Scientist: The target is a bacterial DNA-binding transcriptional regulator of the MarR family.

Target sequence: MDHRILALTLMEPDQDGVGAQLSFALYGAANRVARLHKPFLRPLGLTFPQYLVILELLKLSPLTVGELGDRLGMETGTLTPLLKRLQTSGMVTRTRDVSDERRVLIDLTARSRDIETDVRAISGKIRTACQLTEAGLADLRRTLEALGHPVVTKQQ

Starting minibinder sequence: NGALYMSDAEIREFLRMVKADEPDLTDDEIEELFRRIKAKGQNIVEAGVEAARFVWMPADLNEQ

The two are predicted to dock like this:
């Protein structure tokens, strides 16, 4: 009894259900953006998760599987089958780090670098389809980063 | 504090909304998603992202 009353009392009237609403808004936005990519990715032979891997590697490569997982927010168990498919399709290399046998380094192939311009152009096409400005995207990114890090003064 | 996290009931409501949006998700997949959200500490952002990732990387990824 008291816990339920206290929980209702602690919820602001304008903030009731905010957690579920925010989670669903994030889910909906991410899912719609992922679906919007399909027509642009299909000619390149890429799935949306494969595209995300290539984008991160274009920013910085080579990366260990662990480093790539950290950047993508994916556990290594989820990432490994994705990377094996990318390797089989000729888009990345997977090589064991000679200095640390437990590390696998992921790098782009010449084939994946040959499509770099097409891959990078997709973000602009998606921004247009979502009607986002550069400022709007920057504001959204800052808001999402703040929500993912509940400590208010993270950068200190 | 509780503003950034969801109760079990709130997660269930969120997943009901996800199922309505993506009817191809099976009940087993919804239960797996529930377990993943709880394992990540029931954070609002993690729940939304995890559900989206689950849709992007379903059995289709493993079948390709």
């Amino acid at each position: 009894m008291d816990h339920r009353i206290l929980a209702l009392t602690l919820m602001e009237p304008d903030q009731d259900g905010v957690g579920a609403q925010l989670s669903f808004a994030l889910y909906g936005a991410a899912n719609r953006v992922a679906r919007l990519h399909k027509p642009f990715l299909r000619p390149l032979g890429l799935t949306f998760p494969q595209y995300l891997v290539i984008l991160e590697l274009l920013k910085l490569s080579p990366l260990t599987v662990g480093e790539l997982g950290d950047r993508l927010g994916m556990e290594t168990g989820t990432l490994t089958p994705l990377l094996k498919r990318l390797q089989t399709s000729g888009m990345v290399t997977r090589t064991r780090d000679v200095s640390d046998e437990r590390r696998v380094l992921i790098d782009l192939t010449a084939r994946s670098r040959d499509i770099e311009t097409d891959v990078r152009a997709i973000s602009g096409k998606i921004r247009t389809a979502c009607q986002l400005t550069e400022a709007g995207l920057a504001d959204l990114r800052r808001t999402l980063e703040a929500l993912g890090h509940p400590v208010v003064t993270k950068q200190q | 504090n509780g503003a950034l996290y969801m109760s079990d009931a709130e997660i269930r409501e969120f997943l009901r909304m996800v199922k309505a949006d993506e009817p191809d998700l099976t009940d087993d997949e919804i239960e797996e998603l529930f377990r993943r959200i709880k394992a990540k500490g029931q954070n609002i952002v993690e729940a939304g992202v995890e559900a989206a990732r689950f849709v992007w990387m379903p059995a289709d990824l493993n079948e390709q």

All structures and outcomes here come from comparing computed models, not from measurements.

The first round changes the binder with F14→M and V45→K. F14 rests against target S23, F24 and Y27, and V45 against target L26, L147 and G148. Does binding go down?

Colleague: Yes, it is predicted to go down, and the variant has no reliable placement. Losing an aromatic ring and putting a charge beside leucines could each weaken nonpolar packing. The start remains the running best.

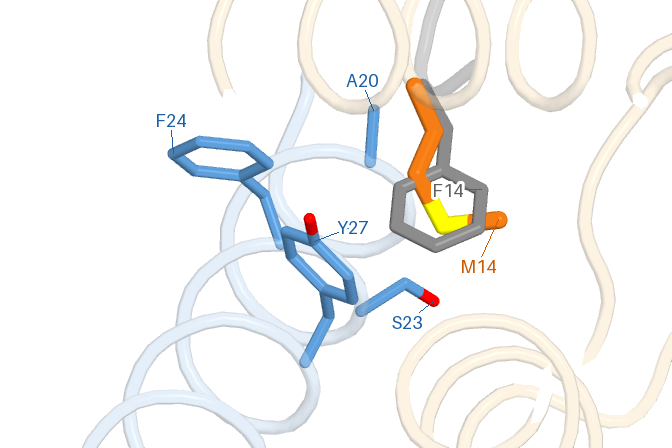
F14→M overlaid on the earlier pose, with the old side chain gray, the new one orange, and target A20, S23, F24 and Y27 blue. Dashes in these pictures mark polar contacts in a single prediction; only those that persist from model to model count as bonds in the text.

Scientist: Next are A47→Q and A51→L. Binder A47 grazes target S23, and A51 sits against target Y27. Would the complex be more or less stable?

Colleague: Less stable, by prediction, with no trustworthy bound arrangement. Both changes add bulk to the binder's third helix, which may keep it from approaching the target closely.

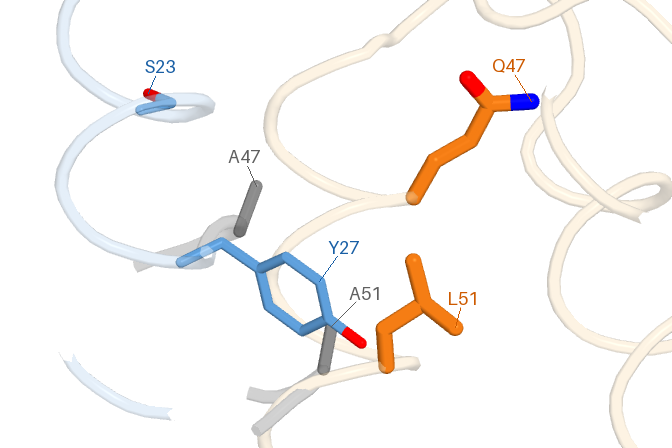
A47→Q and A51→L with target S23 and Y27.

Scientist: Take D21→M with G48→I. Binder D21 touches target F24 and Y27, hydrogen-bonding to the tyrosine, while G48 skims target S23, L26 and Y27. Does this retain, exceed or fall short of the running best's binding?

Colleague: It is predicted to fall short, and its position is uncertain. Methionine cannot replace aspartate's hydrogen bonding, and isoleucine may not fit where glycine lies against the target helix.

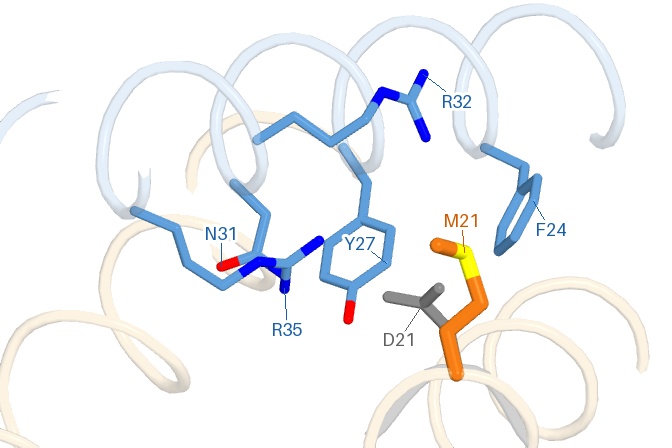
D21→M overlaid on the earlier pose, near target F24, Y27, N31 and R35.

Scientist: What about A51→V and E63→D? Binder A51 meets target Y27, and E63 only brushes target R85. Gain, loss or neutral?

Colleague: Neutral in the models, so neither is kept. V51 still meets target Y27, while D63 has no lasting contact. Position 51 seems to accept a little extra bulk without clear benefit.

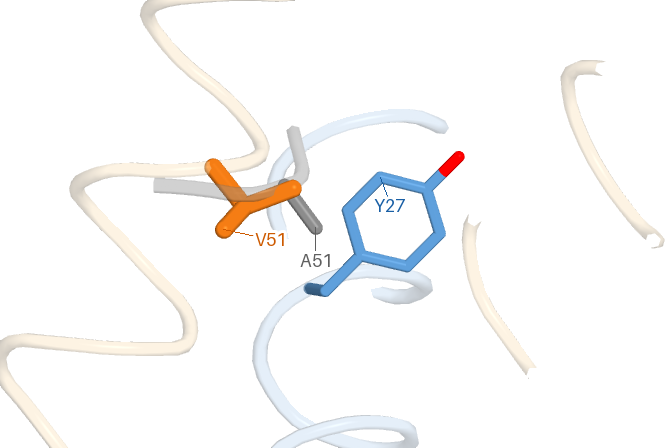
A51→V beside target Y27.

Scientist: A51→L and A52→S replace two binder alanines lying against target Y27. Is binding up, down or flat?

Colleague: Down, as computed, with no dependable docking. Both variants with leucine at 51 lose, suggesting it is too large, though each carries another change that could be responsible.

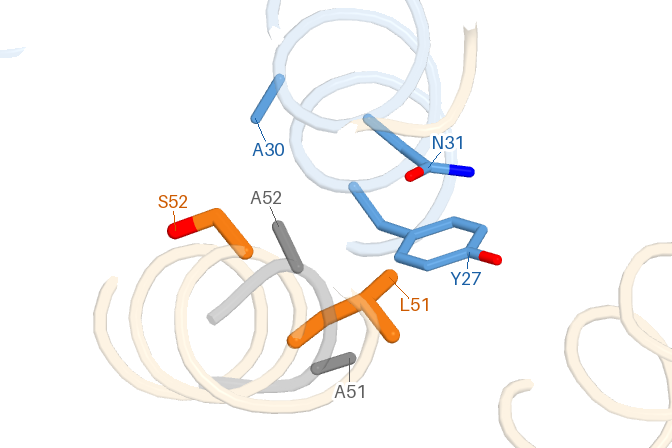
A51→L and A52→S overlaid on the earlier pose, with target Y27, A30 and N31.

Scientist: Now G48→N and N62→D. Binder G48 lightly touches target S23, L26 and Y27, and N62 grazes target R85. Would this bind less well than the running best?

Colleague: Yes, less well is the prediction, and no convincing placement emerges. Polar and nonpolar replacements at 48 both accompany losses, so space may be the constraint.

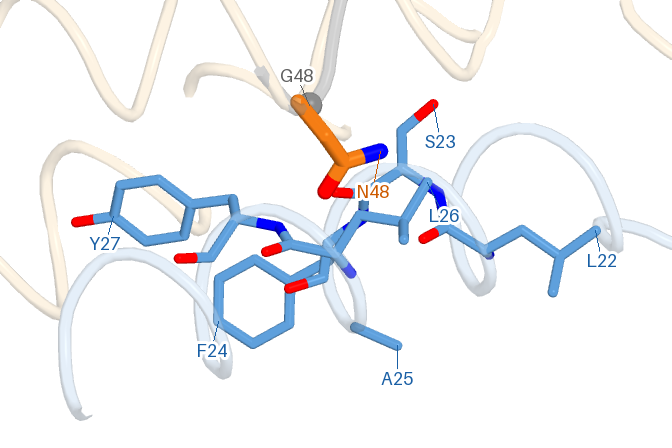
G48→N overlaid on the earlier pose, facing target S23, L26 and Y27.

Scientist: Consider R53→K and L61→A. Binder R53 hydrogen-bonds to the backbone of target G73 and touches target M74. The backbone of binder L61 bonds to target R85. Does binding go down?

Colleague: No, predicted binding goes up, and this becomes the running best. K53 bonds to the backbones of target L72 and G73 and keeps the M74 contact, while A61 makes no steady contact. Lysine's compact charged tip may suit those carbonyls, but neither change is tested alone.

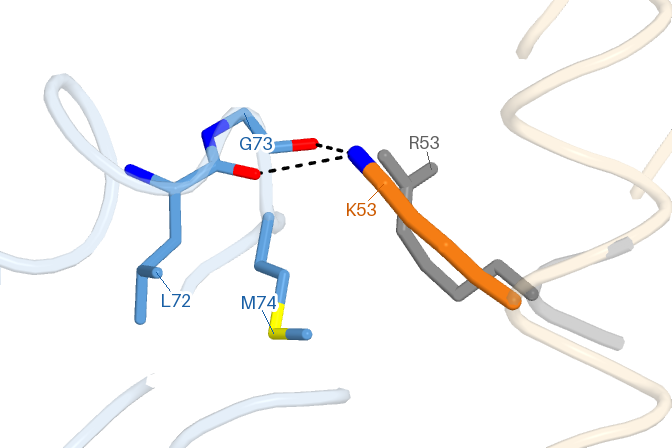
R53→K with target L72, G73 and M74.

Scientist: Onto that design go F14→W and A52→G. Binder F14 contacts target A20, S23, F24 and Y27, and A52 also meets that tyrosine. Is the complex more or less stable?

Colleague: Far less stable in the prediction, with no reliable binding mode. Tryptophan may overfill the phenylalanine's space, while glycine removes a contacting methyl group and tends to loosen helices.

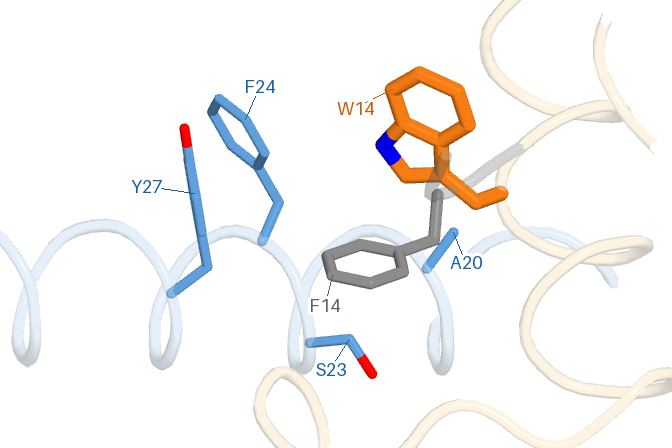
F14→W overlaid on the earlier pose, among target A20, S23, F24 and Y27.

Scientist: Next come D60→W and N62→R. Binder D60 lies against target R85 in a salt bridge, and N62 has no steady contact. Does this retain, exceed or fall short of the running best?

Colleague: It far exceeds it in predicted binding, and both changes are kept. W60 covers target P81, L82 and R85, and binder P58 gains target L82, although binder W56 loses a hydrogen bond to target N31 and M57 leaves target M74. The broad indole probably suits proline, leucine and arginine's hydrocarbon stem. R62 makes no steady contact, but could contribute indirectly.

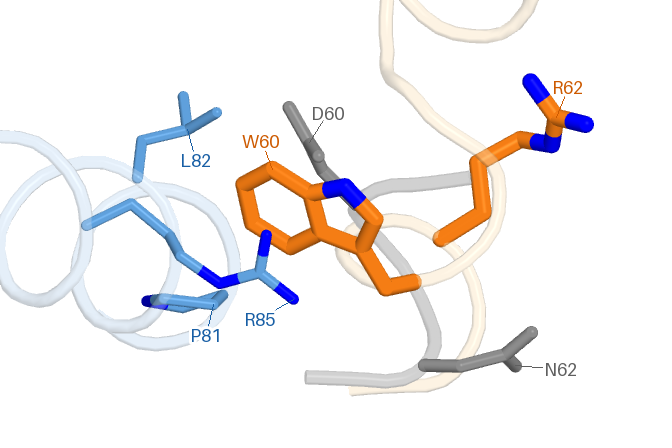
D60→W and N62→R with target P81, L82 and R85.

Scientist: Then L4→Y and V18→F. Binder L4 touches target L147, and V18 touches target Y27. Gain, loss or neutral?

Colleague: A large predicted loss. Both new rings keep those partners, and binder E22 gains a hydrogen bond to target Y27. However, binder A52 loses that tyrosine and P58 loses target L82, so the added bulk may shift the binder.

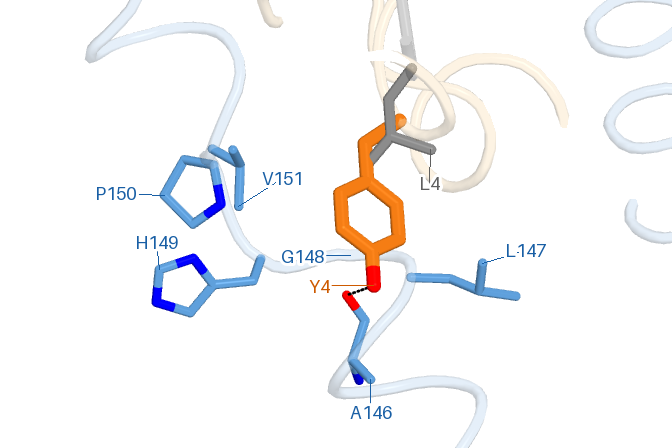
L4→Y near target L147, G148, H149 and P150.

Scientist: Try K53→V and W60→A. Binder K53 bonds to the backbone of target G73, and W60 covers target P81, L82 and R85. Up, down or flat?

Colleague: Sharply down in the models. Neither new residue holds a contact, and binder M57 and P58 leave target L82. Binder W56 trades target L52 for N31 and P49, apparently too little to offset the lost bond and packing.

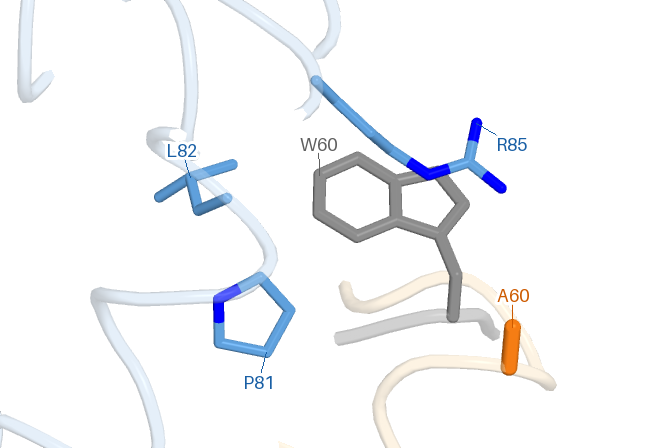
W60→A opposite target P81, L82 and R85.

Scientist: How about D21→N and E22→D? Binder D21 touches target F24 and Y27, bonding to the latter, and E22 brushes target Y27 and N31. Would this bind less well?

Colleague: Yes, it is expected to. N21 keeps the same contacts, D22 grazes target Y27, and binder W56 gains a bond to target N31. The contacts do not explain this loss.

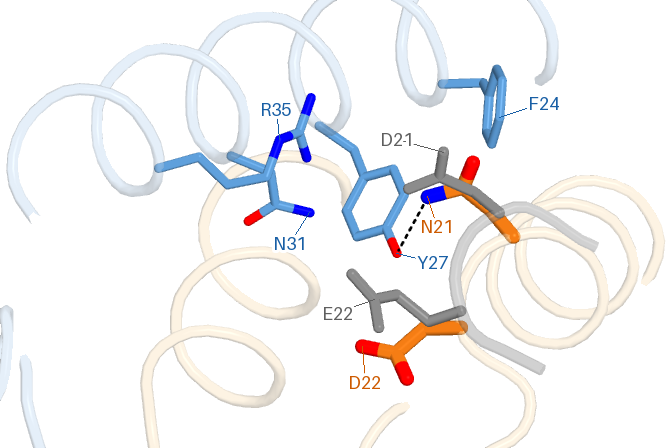
D21→N and E22→D with target F24, Y27, N31 and R35.

Scientist: Now E22→N and W56→F. Binder E22 skims target Y27 and N31, while W56 nestles among target A30, A34, F48 and L52. Does binding go down?

Colleague: Yes, predicted binding drops a long way. N22 hydrogen-bonds to target Y27, and F56 touches target A34, F48 and P49 but misses A30 and L52. The smaller ring may fail to span this pocket, though the change at 22 could also matter.

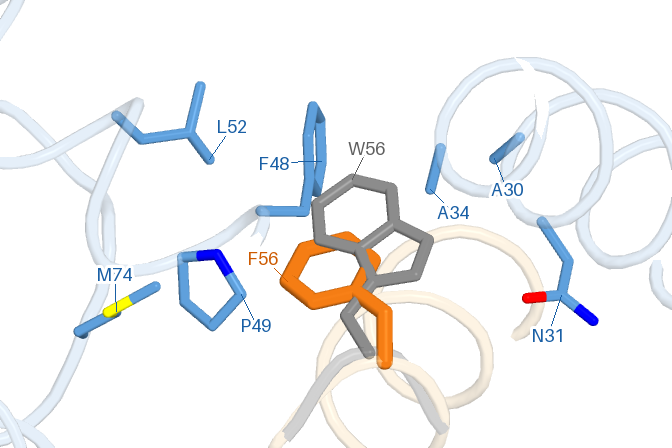
W56→F among target A30, A34, F48, P49 and L52.

Scientist: Take W60→D and A61→L. Binder W60 lies across target P81, L82 and R85, and A61 now touches that proline. More or less stable?

Colleague: Less stable, as modelled. D60 forms a salt bridge with target R85 and L61 reaches target L82 and R85, but binder P58 loses target L82. A charge pair and a neighbouring leucine seem not to replace the indole.

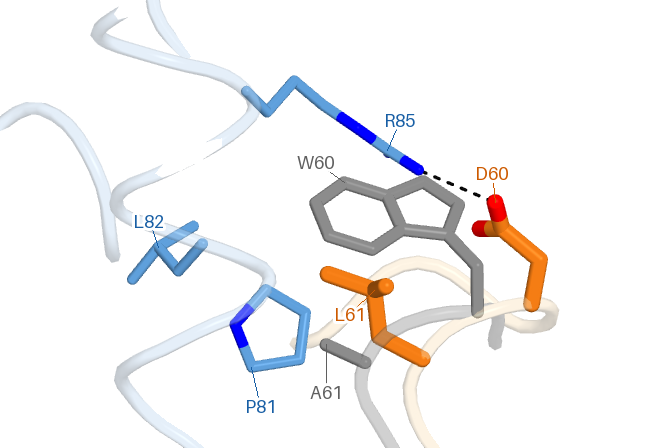
W60→D and A61→L beside target P81, L82 and R85.

Scientist: Next are E10→N and W60→I. Binder E10 touches target D16 and bonds to the backbone of target G19, and W60 covers target P81, L82 and R85. Does this retain, exceed or fall short of the running best?

Colleague: Its computed binding falls short. N10 only grazes target A20, I60 has no lasting contact, and binder P58 loses target L82. Both replacements may lack the necessary reach.

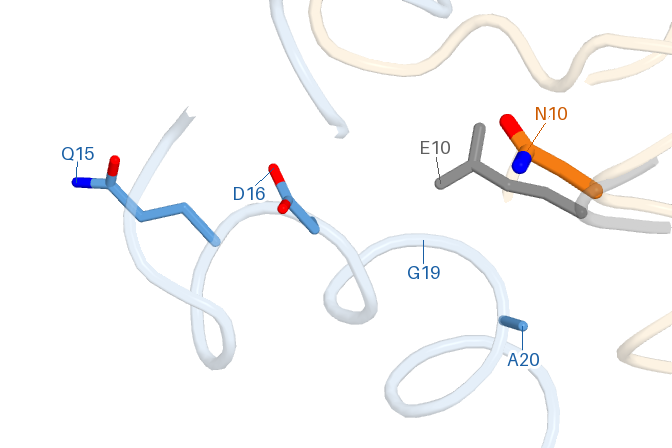
E10→N near target D16, G19 and A20.

Scientist: Consider A52→L and K53→I. Binder A52 rests on target Y27, and K53 bonds to the backbone of target G73. Gain, loss or neutral?

Colleague: A large loss is predicted. L52 touches target Y27, A30 and N31, and I53 touches target M74 without the backbone bond. Binder D21 gains bonds to target N31 and R35, and binder K40 pairs with target E75, while binder E10 leaves target D16. The new contacts may reflect a displaced binder rather than a closer fit.

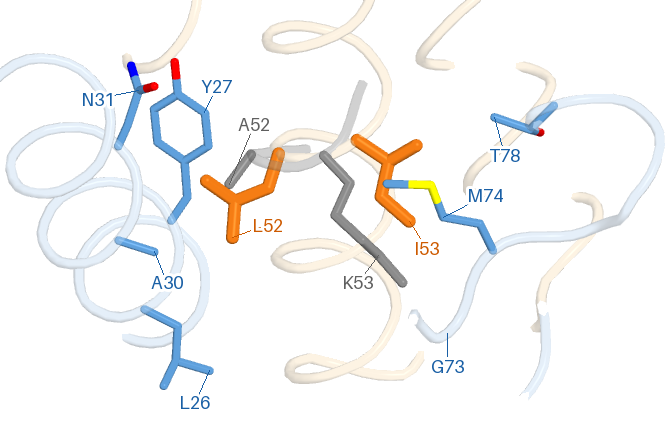
A52→L and K53→I with target Y27, A30, N31, G73 and M74.

Scientist: Then M17→Y and W60→Q. Binder M17 meets target A20 and F24, and W60 meets target P81, L82 and R85. Up, down or flat?

Colleague: Down, by prediction. Y17 adds target Q21, but Q60 merely brushes target P81 and R85. Among other shifts, binder A52, W56 and M57 lose target Y27, L52 and L82 respectively. Flexible, polar glutamine is probably a poor substitute for a flat ring.

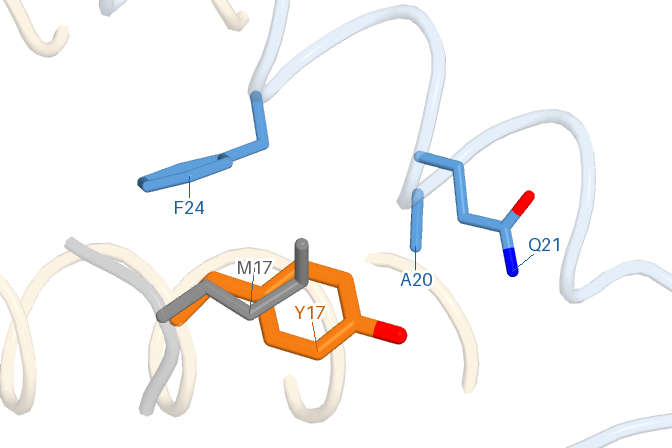
M17→Y against target A20, Q21 and F24.

Scientist: What about M57→I and W60→D? Binder M57, in a loop, contacts target P49, T78 and L82, and W60 covers target P81, L82 and R85. Would this bind less well?

Colleague: Yes, according to the models. I57 keeps target P49 and T78, D60 only grazes target R85, and binder positions 57, 58 and 60 all lose target L82. Every variant giving up W60 loses, which points to the ring without isolating it.

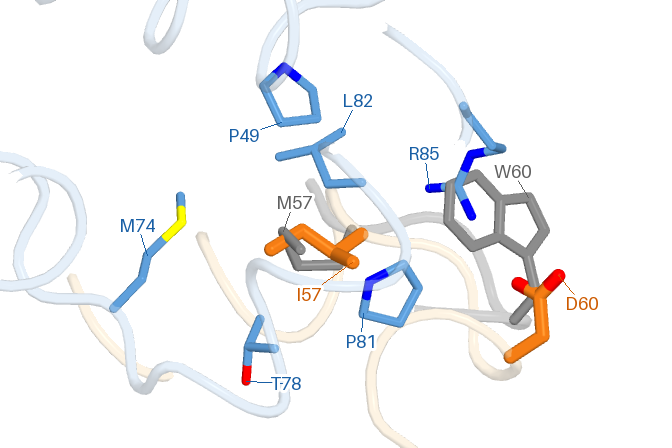
M57→I and W60→D with target P49, T78, P81, L82 and R85.

Scientist: Now I44→V and M57→T. Binder I44 touches target G19, L22 and S23, with a backbone hydrogen bond to the serine. M57 contacts target P49, T78 and L82. Does binding go down?

Colleague: No, it is predicted to rise, and both changes are kept. V44 preserves its contacts, while T57 only skims target P49 and T78. Binder W56 and P58 gain target P49 while leaving target L52 and L82 respectively, and binder A61 gains target L82. Smaller side chains may let their neighbours settle, though the credit cannot be divided.

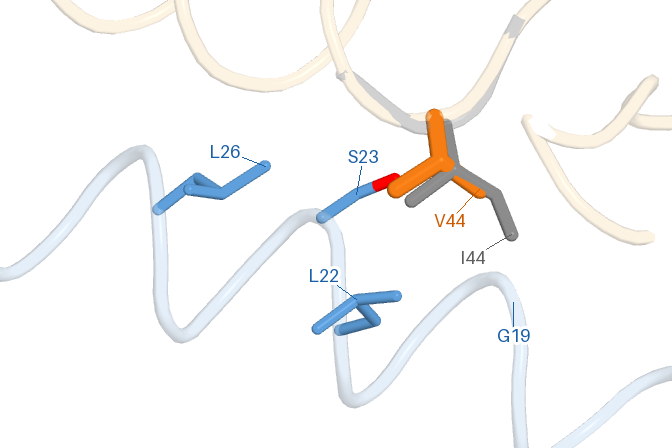
I44→V beside target G19, L22, S23 and L26.

Scientist: Which design is best overall?

Colleague: The one carrying I44→V, R53→K, M57→T, D60→W, L61→A and N62→R. It is predicted to bind far better than the start, with a confidently modelled interface.

Its sequence: NGALYMSDAEIREFLRMVKADEPDLTDDEIEELFRRIKAKGQNVVEAGVEAAKFVWTPAWAREQ

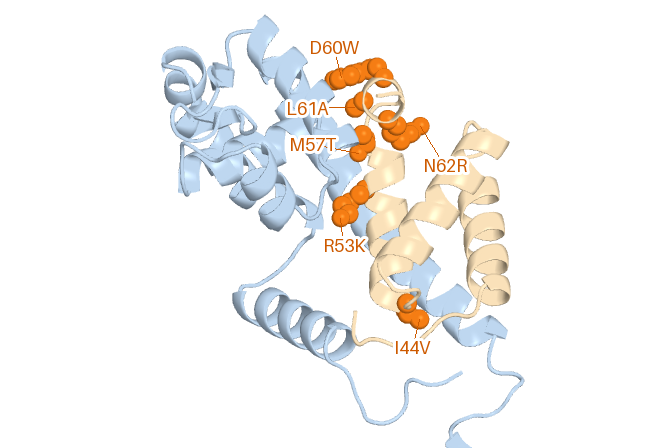
The final complex, with the target pale blue, the binder pale orange, and side chains differing from the start as orange spheres.

Scientist: What does this target want from a binder?

Colleague: The predictions favor close packing around target S23, F24 and Y27. On the binder's first helix, that means aromatic F14, nonpolar M17 and V18, and D21 for a hydrogen bond to the tyrosine. On the third, it means modest nonpolar side chains at 44 and 45, glycine at 48, alanine or valine at 51, and alanine at 52.

Further along, they favor lysine at binder 53 for the backbone of target G73, and two tryptophans: binder W56 among target A30, A34, F48 and P49, and binder W60 across target P81, L82 and R85.

They argue against adding bulk at binder 18, 48 or 52, leucine at 51, charge at 45, nonpolar replacements at 53, and shrinking either tryptophan, even for a salt bridge. Because the changes come in pairs, each single-position preference remains an inference.